# A minibinder against a DUF7146 domain from Bartonella

The binder covered an exposed strand of a Bartonella DUF7146 domain-containing protein, together with the helices and loops on either side. This surface offered backbone groups for strand pairing, along with methionines and aromatic rings bordered by charged residues. All structures were modelled, and every statement about binding came from a computed assessment of the interface, not from an experiment.

Target sequence: KKIWQQSQPIKNTLAETYLRMRGLTCELPADLRFHDKCPHPLGMKLPALVALVKGAGSFAIHRTFLKANGCKTDQKPAKAMLGSVMGGAVHLRQDNPKHLVICEGIETGLALLSGLLSEPVNVWASLYTSGMMHVNFPPIKGRLTIAMDGDDVGRKAGFTLAKRAYSQGFEVFMMQAPNALDFNDFLILKGYK

Starting binder sequence: RREHRLFRRAREFLRRAQASDDDDDDSIVVVDDEGNEWLIFYDRRSGLLYEKLIDDAEVRRRR

Structure prediction before any mutation:
Amino acid sequence: KKIWQQSQPIKNTLAETYLRMRGLTCELPADLRFHDKCPHPLGMKLPALVALVKGAGSFAIHRTFLKANGCKTDQKPAKAMLGSVMGGAVHLRQDNPKHLVICEGIETGLALLSGLLSEPVNVWASLYTSGMMHVNFPPIKGRLTIAMDGDDVGRKAGFTLAKRAYSQGFEVFMMQAPNALDFNDFLILKGYK
Amino acid sequence: RREHRLFRRAREFLRRAQASDDDDDDSIVVVDDEGNEWLIFYDRRSGLLYEKLIDDAEVRRRR
């Protein structure tokens, strides 16, 4: 909670630089912020992209730790949760309650919003594999699209989510980038056409 | 080690769709290992591969 309160808006920060360097061109939501000296699990403090988790039972954030040059840290882990995130997600876009897109990673969701999707959508990042399987659905039943990054663990989680969403009355799609690419890689590849 | 039929069939479909320069509206219906039916299609505009979970009425229209 203190980390979130001490963080600053993302514009013109190292966290924005990190995202833009990955080719992520969309408008960034207010729930993404920057902390210049964020506690790391190994005990040091690093600059970090900080994301607010919504829909969990209590306060939670996700942190992506950075180097001064705008890349992810070489320290492990490069990403970490603080608080209990079960059931929650980071809300990256809230433009259409009748079409929810769920992805795992924040960068994946931002890549989808940076030109890969052409319609108004809500986009949620579930942050980790079991988060995807346990995310709490919104009350409006509509279309739910699961953006699957290309590893076997992510596909199994997506399949589990799809079945749960279908049982709740959603029209269910899964989607993936071609050729085993993740969506951020695919976004960059399309830019070289 | 055992890959779900859905993902194997989706990969095979995508390979064929990408190898063809035809602007075909091809799609396939696949039954997964648990009996669920999926419409697999490739959106050439976006370049993304989709799998839609479908009901019995849609299955009848596609067969």

The binder's third strand paired with target V172, M174 and Q176, while its first helix lay across target F159 and P178. Each step mutated the baseline, the best design so far, and was compared with it. Mutations came in threes, so no effect could be assigned to one alone.

## The paired strand

The first step combined K52M, L53P and D55E. Binder K52 had formed a salt bridge with target E171 and lain against F173, L53 had touched Y166 and hydrogen-bonded to the V172 backbone, and D55 had grazed Y166. The variant was predicted to bind far worse and had no reliable placement. Proline lacks an amide hydrogen and probably disrupted strand pairing.

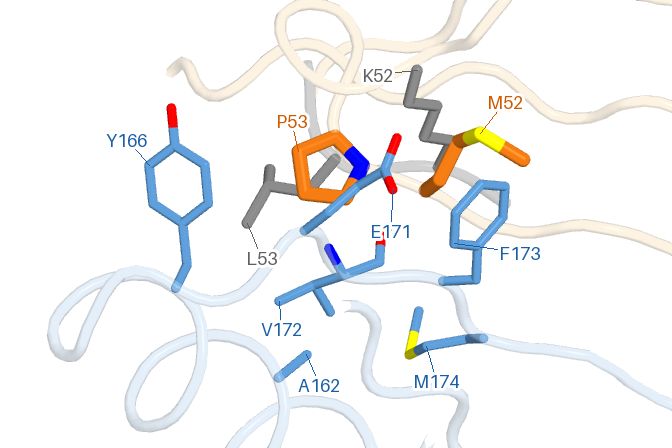
K52M and L53P overlaid on the earlier pose near target E171, V172 and F173, with old side chains gray, new ones orange and target residues blue. The close-ups each come from a single predicted structure, whose polar contacts are dashed; only those that persist from model to model count as bonds in the text.

Next came A10Y, L49F and E51R. Binder A10 had brushed target Q176, while L49 and E51 had paired with and rested against Q176 and M174, respectively. The set was computed to be unfavorable. Y10 reached Q176, F49 shifted toward P178, and R51 hydrogen-bonded to Q176. However, binder F7 lost target M148, R155 and M174, suggesting that the larger side chains disturbed helix packing.

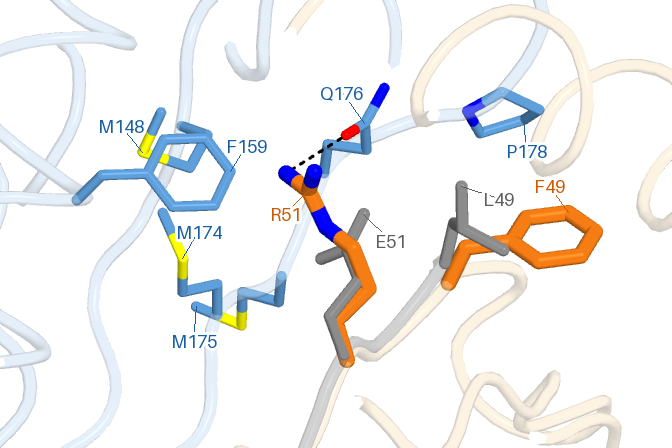
E51R and L49F beside target M174, Q176 and P178.

G47L, Y50M and K52V replaced a glycine at the edge of target P178 and F186, a tyrosine on M175, and the lysine bridging to E171. By the model, binding became much less likely, and no dependable pose emerged. Losing the ring and the long lysine may have left the strand poorly supported.

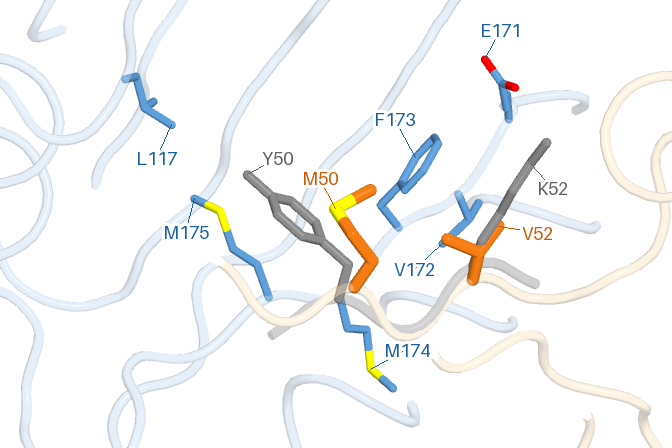
Y50M and K52V overlaid on the earlier pose near target E171, F173 and M175.

## The hydrophobic patches beside the strand

The fourth step introduced L6F, F7Q and L14P into the first helix. Binder L6 had touched target F159, F7 had nestled among M148, R155, F159 and M174, and L14 had covered P178. These mutations were predicted to be strongly deleterious, leaving the binding mode uncertain. Glutamine probably suited the greasy pocket poorly, and proline could have broken the helix.

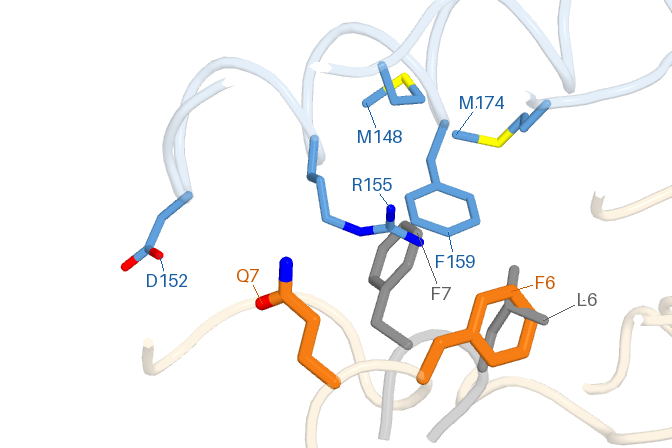
F7Q and L6F near target M148, F159 and M174.

Q18E, D32E and L48H followed. Binder Q18 had skimmed target P178 and N179, D32 had adjoined F159, and L48 had sat against A177, F183 and F186. Predicted binding was far worse, without a settled pose. The polar histidine may have been costly to bury against the two phenylalanines.

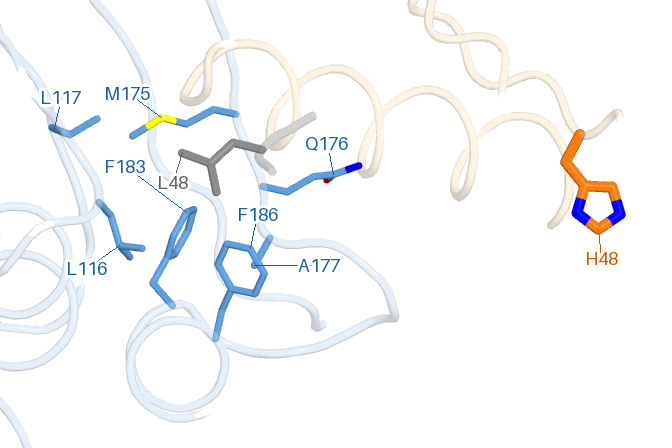
L48H overlaid on the earlier pose near target A177, F183 and F186.

L6R, E34R and L48P altered the leucines on target F159 and F183, along with a glutamate that touched F159 and formed a salt bridge with K163. The model made this variant much less likely to bind and could not position it convincingly. Arginine could have repelled K163, while proline may have distorted the start of the strand.

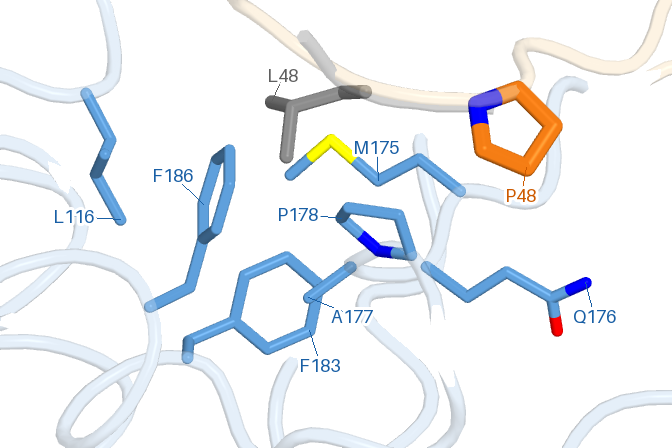
L48P overlaid on the earlier pose near target A177, F183 and F186.

The seventh step made F7D, Q18Y and L49N, changing the ring beside target M148, the glutamine near P178, and the leucine on Q176. It was computed to be highly unfavorable, and the complex was ill-defined. Burying aspartate among methionines was a plausible cause, since charged groups give up water at great cost.

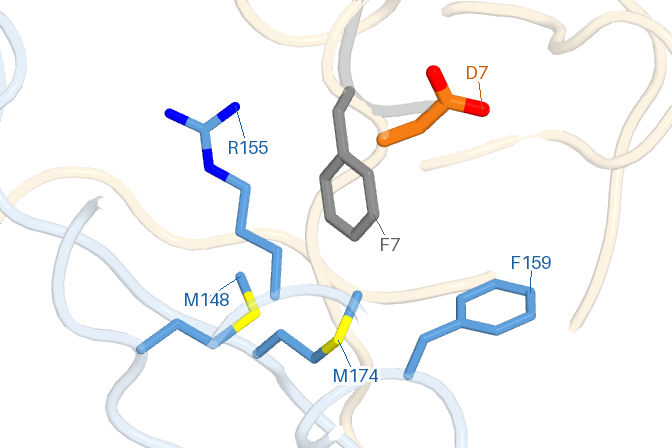
F7D overlaid on the earlier pose near target M148, F159 and M174.

Q18F, E34Q and W38E changed that same peripheral glutamine, the partner of target K163, and a tryptophan spanning F159 and M174. The resulting binder was predicted to bind much worse, with no trustworthy orientation. It had lost a salt bridge's negative charge and exchanged a broad ring for an acid, which probably left the hydrophobic patch poorly covered.

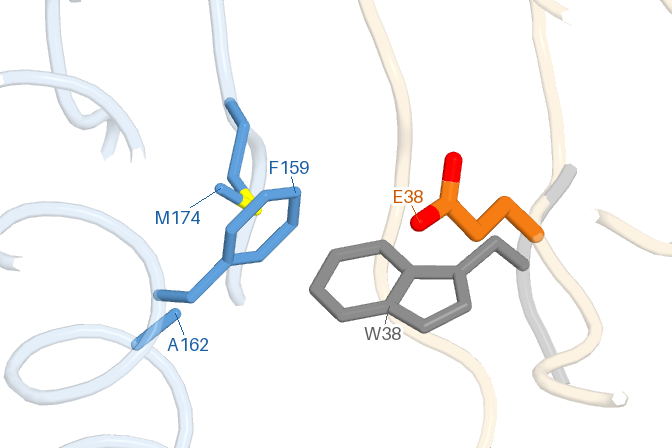
W38E near target F159, A162 and M174.

L6A, L49N and L53I replaced leucines lying on target F159, Q176 and Y166, respectively. The prediction was again strongly deleterious, and placement was unreliable. Reduced nonpolar coverage may have contributed, as may asparagine's weak preference for strands.

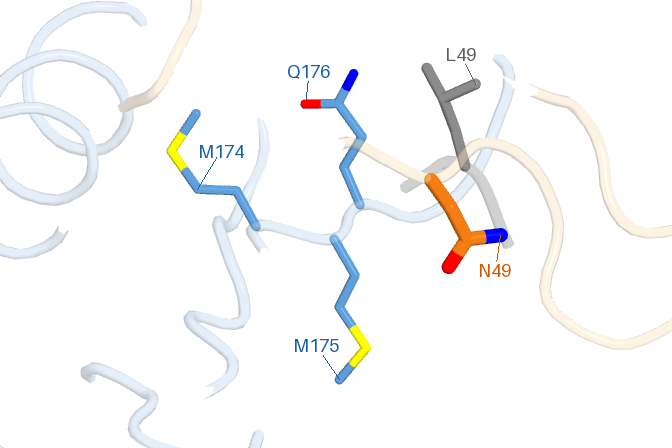
L49N overlaid on the earlier pose near target M174, M175 and Q176.

## The strand around target M174

In the tenth step, F41I, Y50F and E51R altered residues resting on target F173, M175 and M174, respectively. The variant was predicted to bind worse. I41 hardly reached F173, although F50 now touched it and retained M175. R51 again hydrogen-bonded to Q176, and binder F7 again lost M148 and M174. This recurrence suggested that arginine interfered with the neighboring ring.

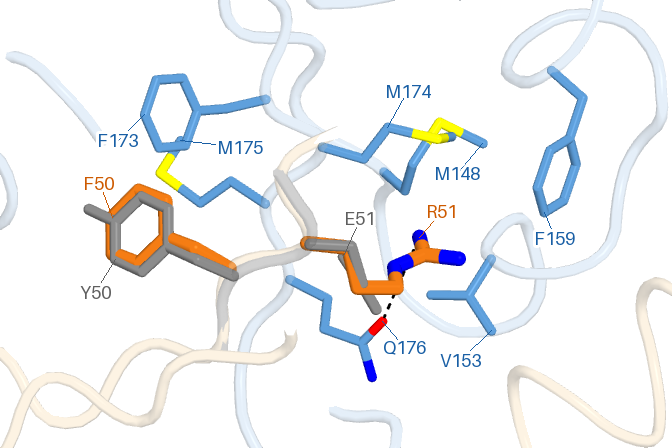
E51R and Y50F near target F173, M174, M175 and Q176.

Q18E, E51L and D56S were then applied. Binder Q18 had lain at the fringe of target P178 and N179, E51 had rested on M174, and D56 had lacked a persistent contact. The combination was predicted to be beneficial and became the baseline. E18 remained peripheral, while L51 kept both the backbone pairing and the packing with M174, probably matching methionine better than an acid had. S56 settled on target Y166, binder I54 gained a backbone hydrogen bond to it, and V59 reached Y166 and S167.

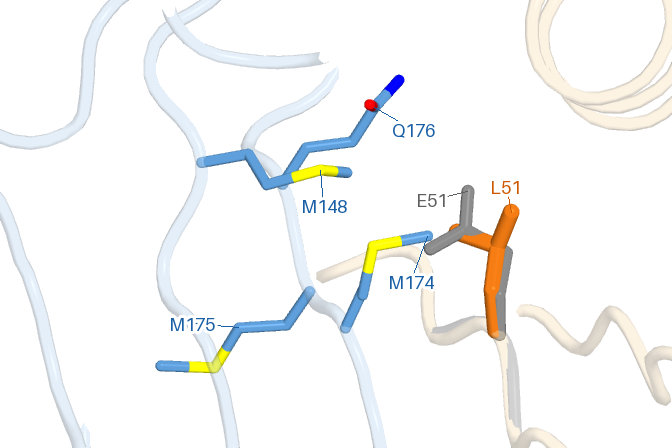
E51L near target M148, M174 and Q176.

On this baseline, L49F, L51V and K52V changed the side chains on target Q176, M174 and the E171/F173 pair. By the model, the variant was far less likely to bind, and its pose was unresolved. Valines favor strands, but may have been too short to reach these partners.

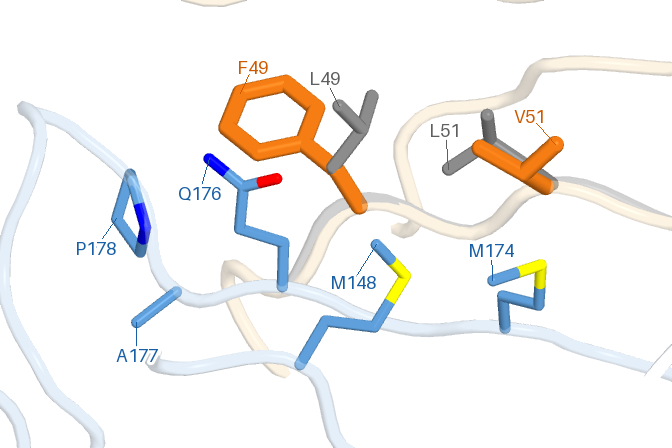
L49F and L51V near target M174, Q176 and P178.

E18M, L51E and S56G replaced the glutamate near target N179, the leucine on M174, and the serine on Y166. Together they were computed to be unfavorable. M18 made no lasting contact, G56 hydrogen-bonded to Y166 through its backbone, and E51 formed a salt bridge with R155. Yet binder L6 lost F159, and F7 lost M148 and R155. The new charge pair apparently did not offset the lost packing.

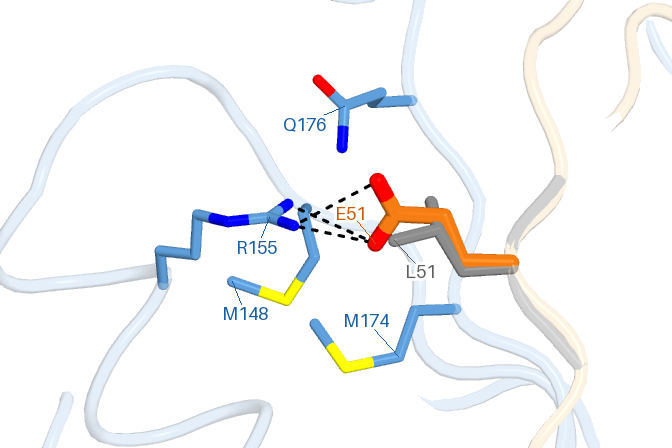
L51E near target M148, R155 and M174.

## The flanks of the interface

The fourteenth step combined L14F, L48Y and L49S, at leucines that had touched target P178, the F183/F186 pair and Q176, respectively. The outcome was predicted to be about neutral, and the baseline stood. Y48 kept both phenylalanines, added M175, A177 and P178, and hydrogen-bonded to the L116 backbone. S49 kept only its backbone pairing, F14 merely grazed Q176, and binder F7 and S46 lost M148 and K190, respectively. Gains and losses may have cancelled.

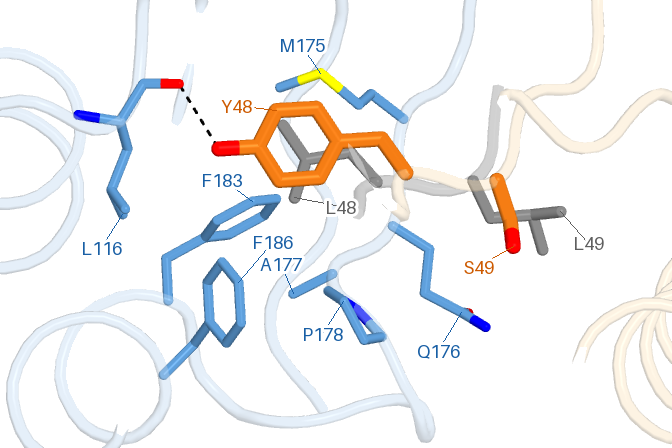
L48Y and L49S near target L116, Q176, F183 and F186.

F7Y, D32Y and F41R altered the ring against target M148, R155 and M174, the aspartate on F159, and the ring on F173. This design was predicted to bind far worse. Y7 touched R155 and Q176 but neither methionine, perhaps because its hydroxyl resisted burial. Y32 and R41 found no consistent partners, and binder E34 lost F159 and its salt bridge with K163.

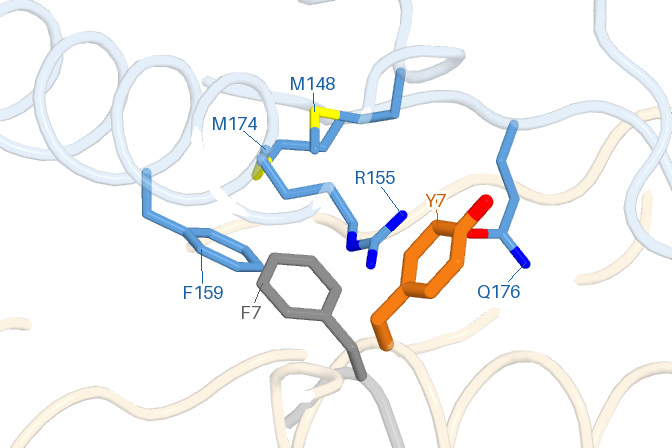
F7Y near target M148, R155, M174 and Q176.

H4M, K52H and I54L changed a histidine on target F159, the lysine against E171 and F173, and an isoleucine whose backbone bonded to Y166. The model judged this variant more likely to bind, and it was carried forward. M4 stayed on F159, L54 kept the hydrogen bond, and H52 lay against E171 and F173 without the salt bridge. Methionine may have suited the ring better, but the contacts did not explain the gain.

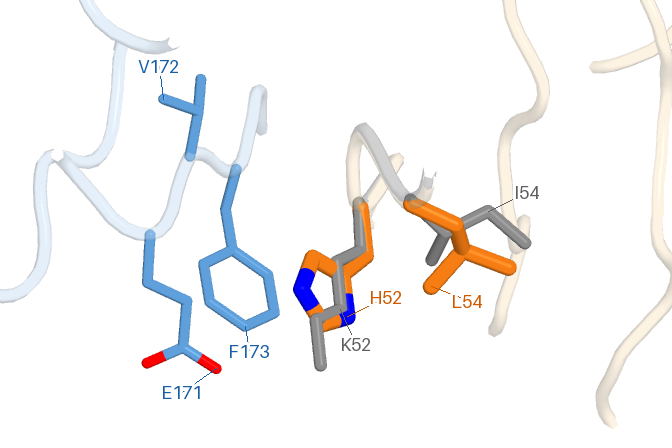
K52H and I54L near target E171, V172 and F173.

## The complete interface

The best design carried H4M, Q18E, E51L, K52H, I54L and D56S. Its interface was modelled with confidence, and it was predicted to bind far better than the starting binder.

Final binder sequence: RREMRLFRRAREFLRRAEASDDDDDDSIVVVDDEGNEWLIFYDRRSGLLYLHLLDSAEVRRRR

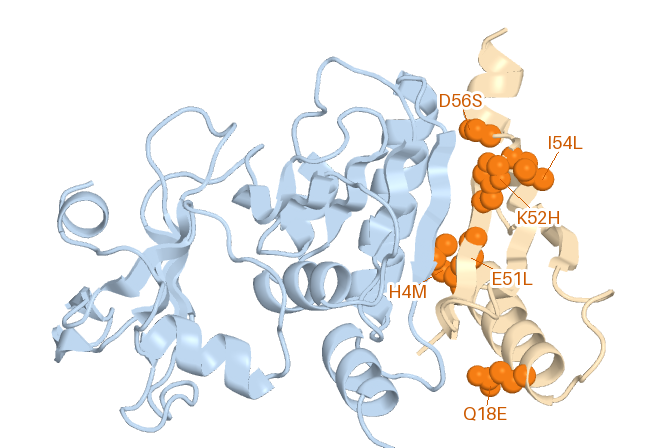
The final complex, with the target pale blue, the binder pale orange and side chains differing from the start as orange spheres.

The predictions favored a binder strand paired with target V172, M174 and Q176 through positions 53, 51 and 49, with hydrophobic side chains on both flanks. Binder F7, W38 and L51 covered the region around target M174, while M4 and L6 added nonpolar cover on F159. Binder F41 and Y50 supplied rings for F173 and M175, and position 48 accommodated leucine or tyrosine against F183 and F186. At the margins, the favored design kept acidic E34 beside target K163 and gathered L53, L54, S56 and V59 around Y166. Position 52 accepted lysine or histidine, so its salt bridge appeared dispensable.

Within the limits of grouped mutations, the predictions argued against prolines in the contacting helix or strand, polar groups at binder positions 7 and 38, charge at 51, valine at 52, and trading hydrophobic packing for an extra polar contact.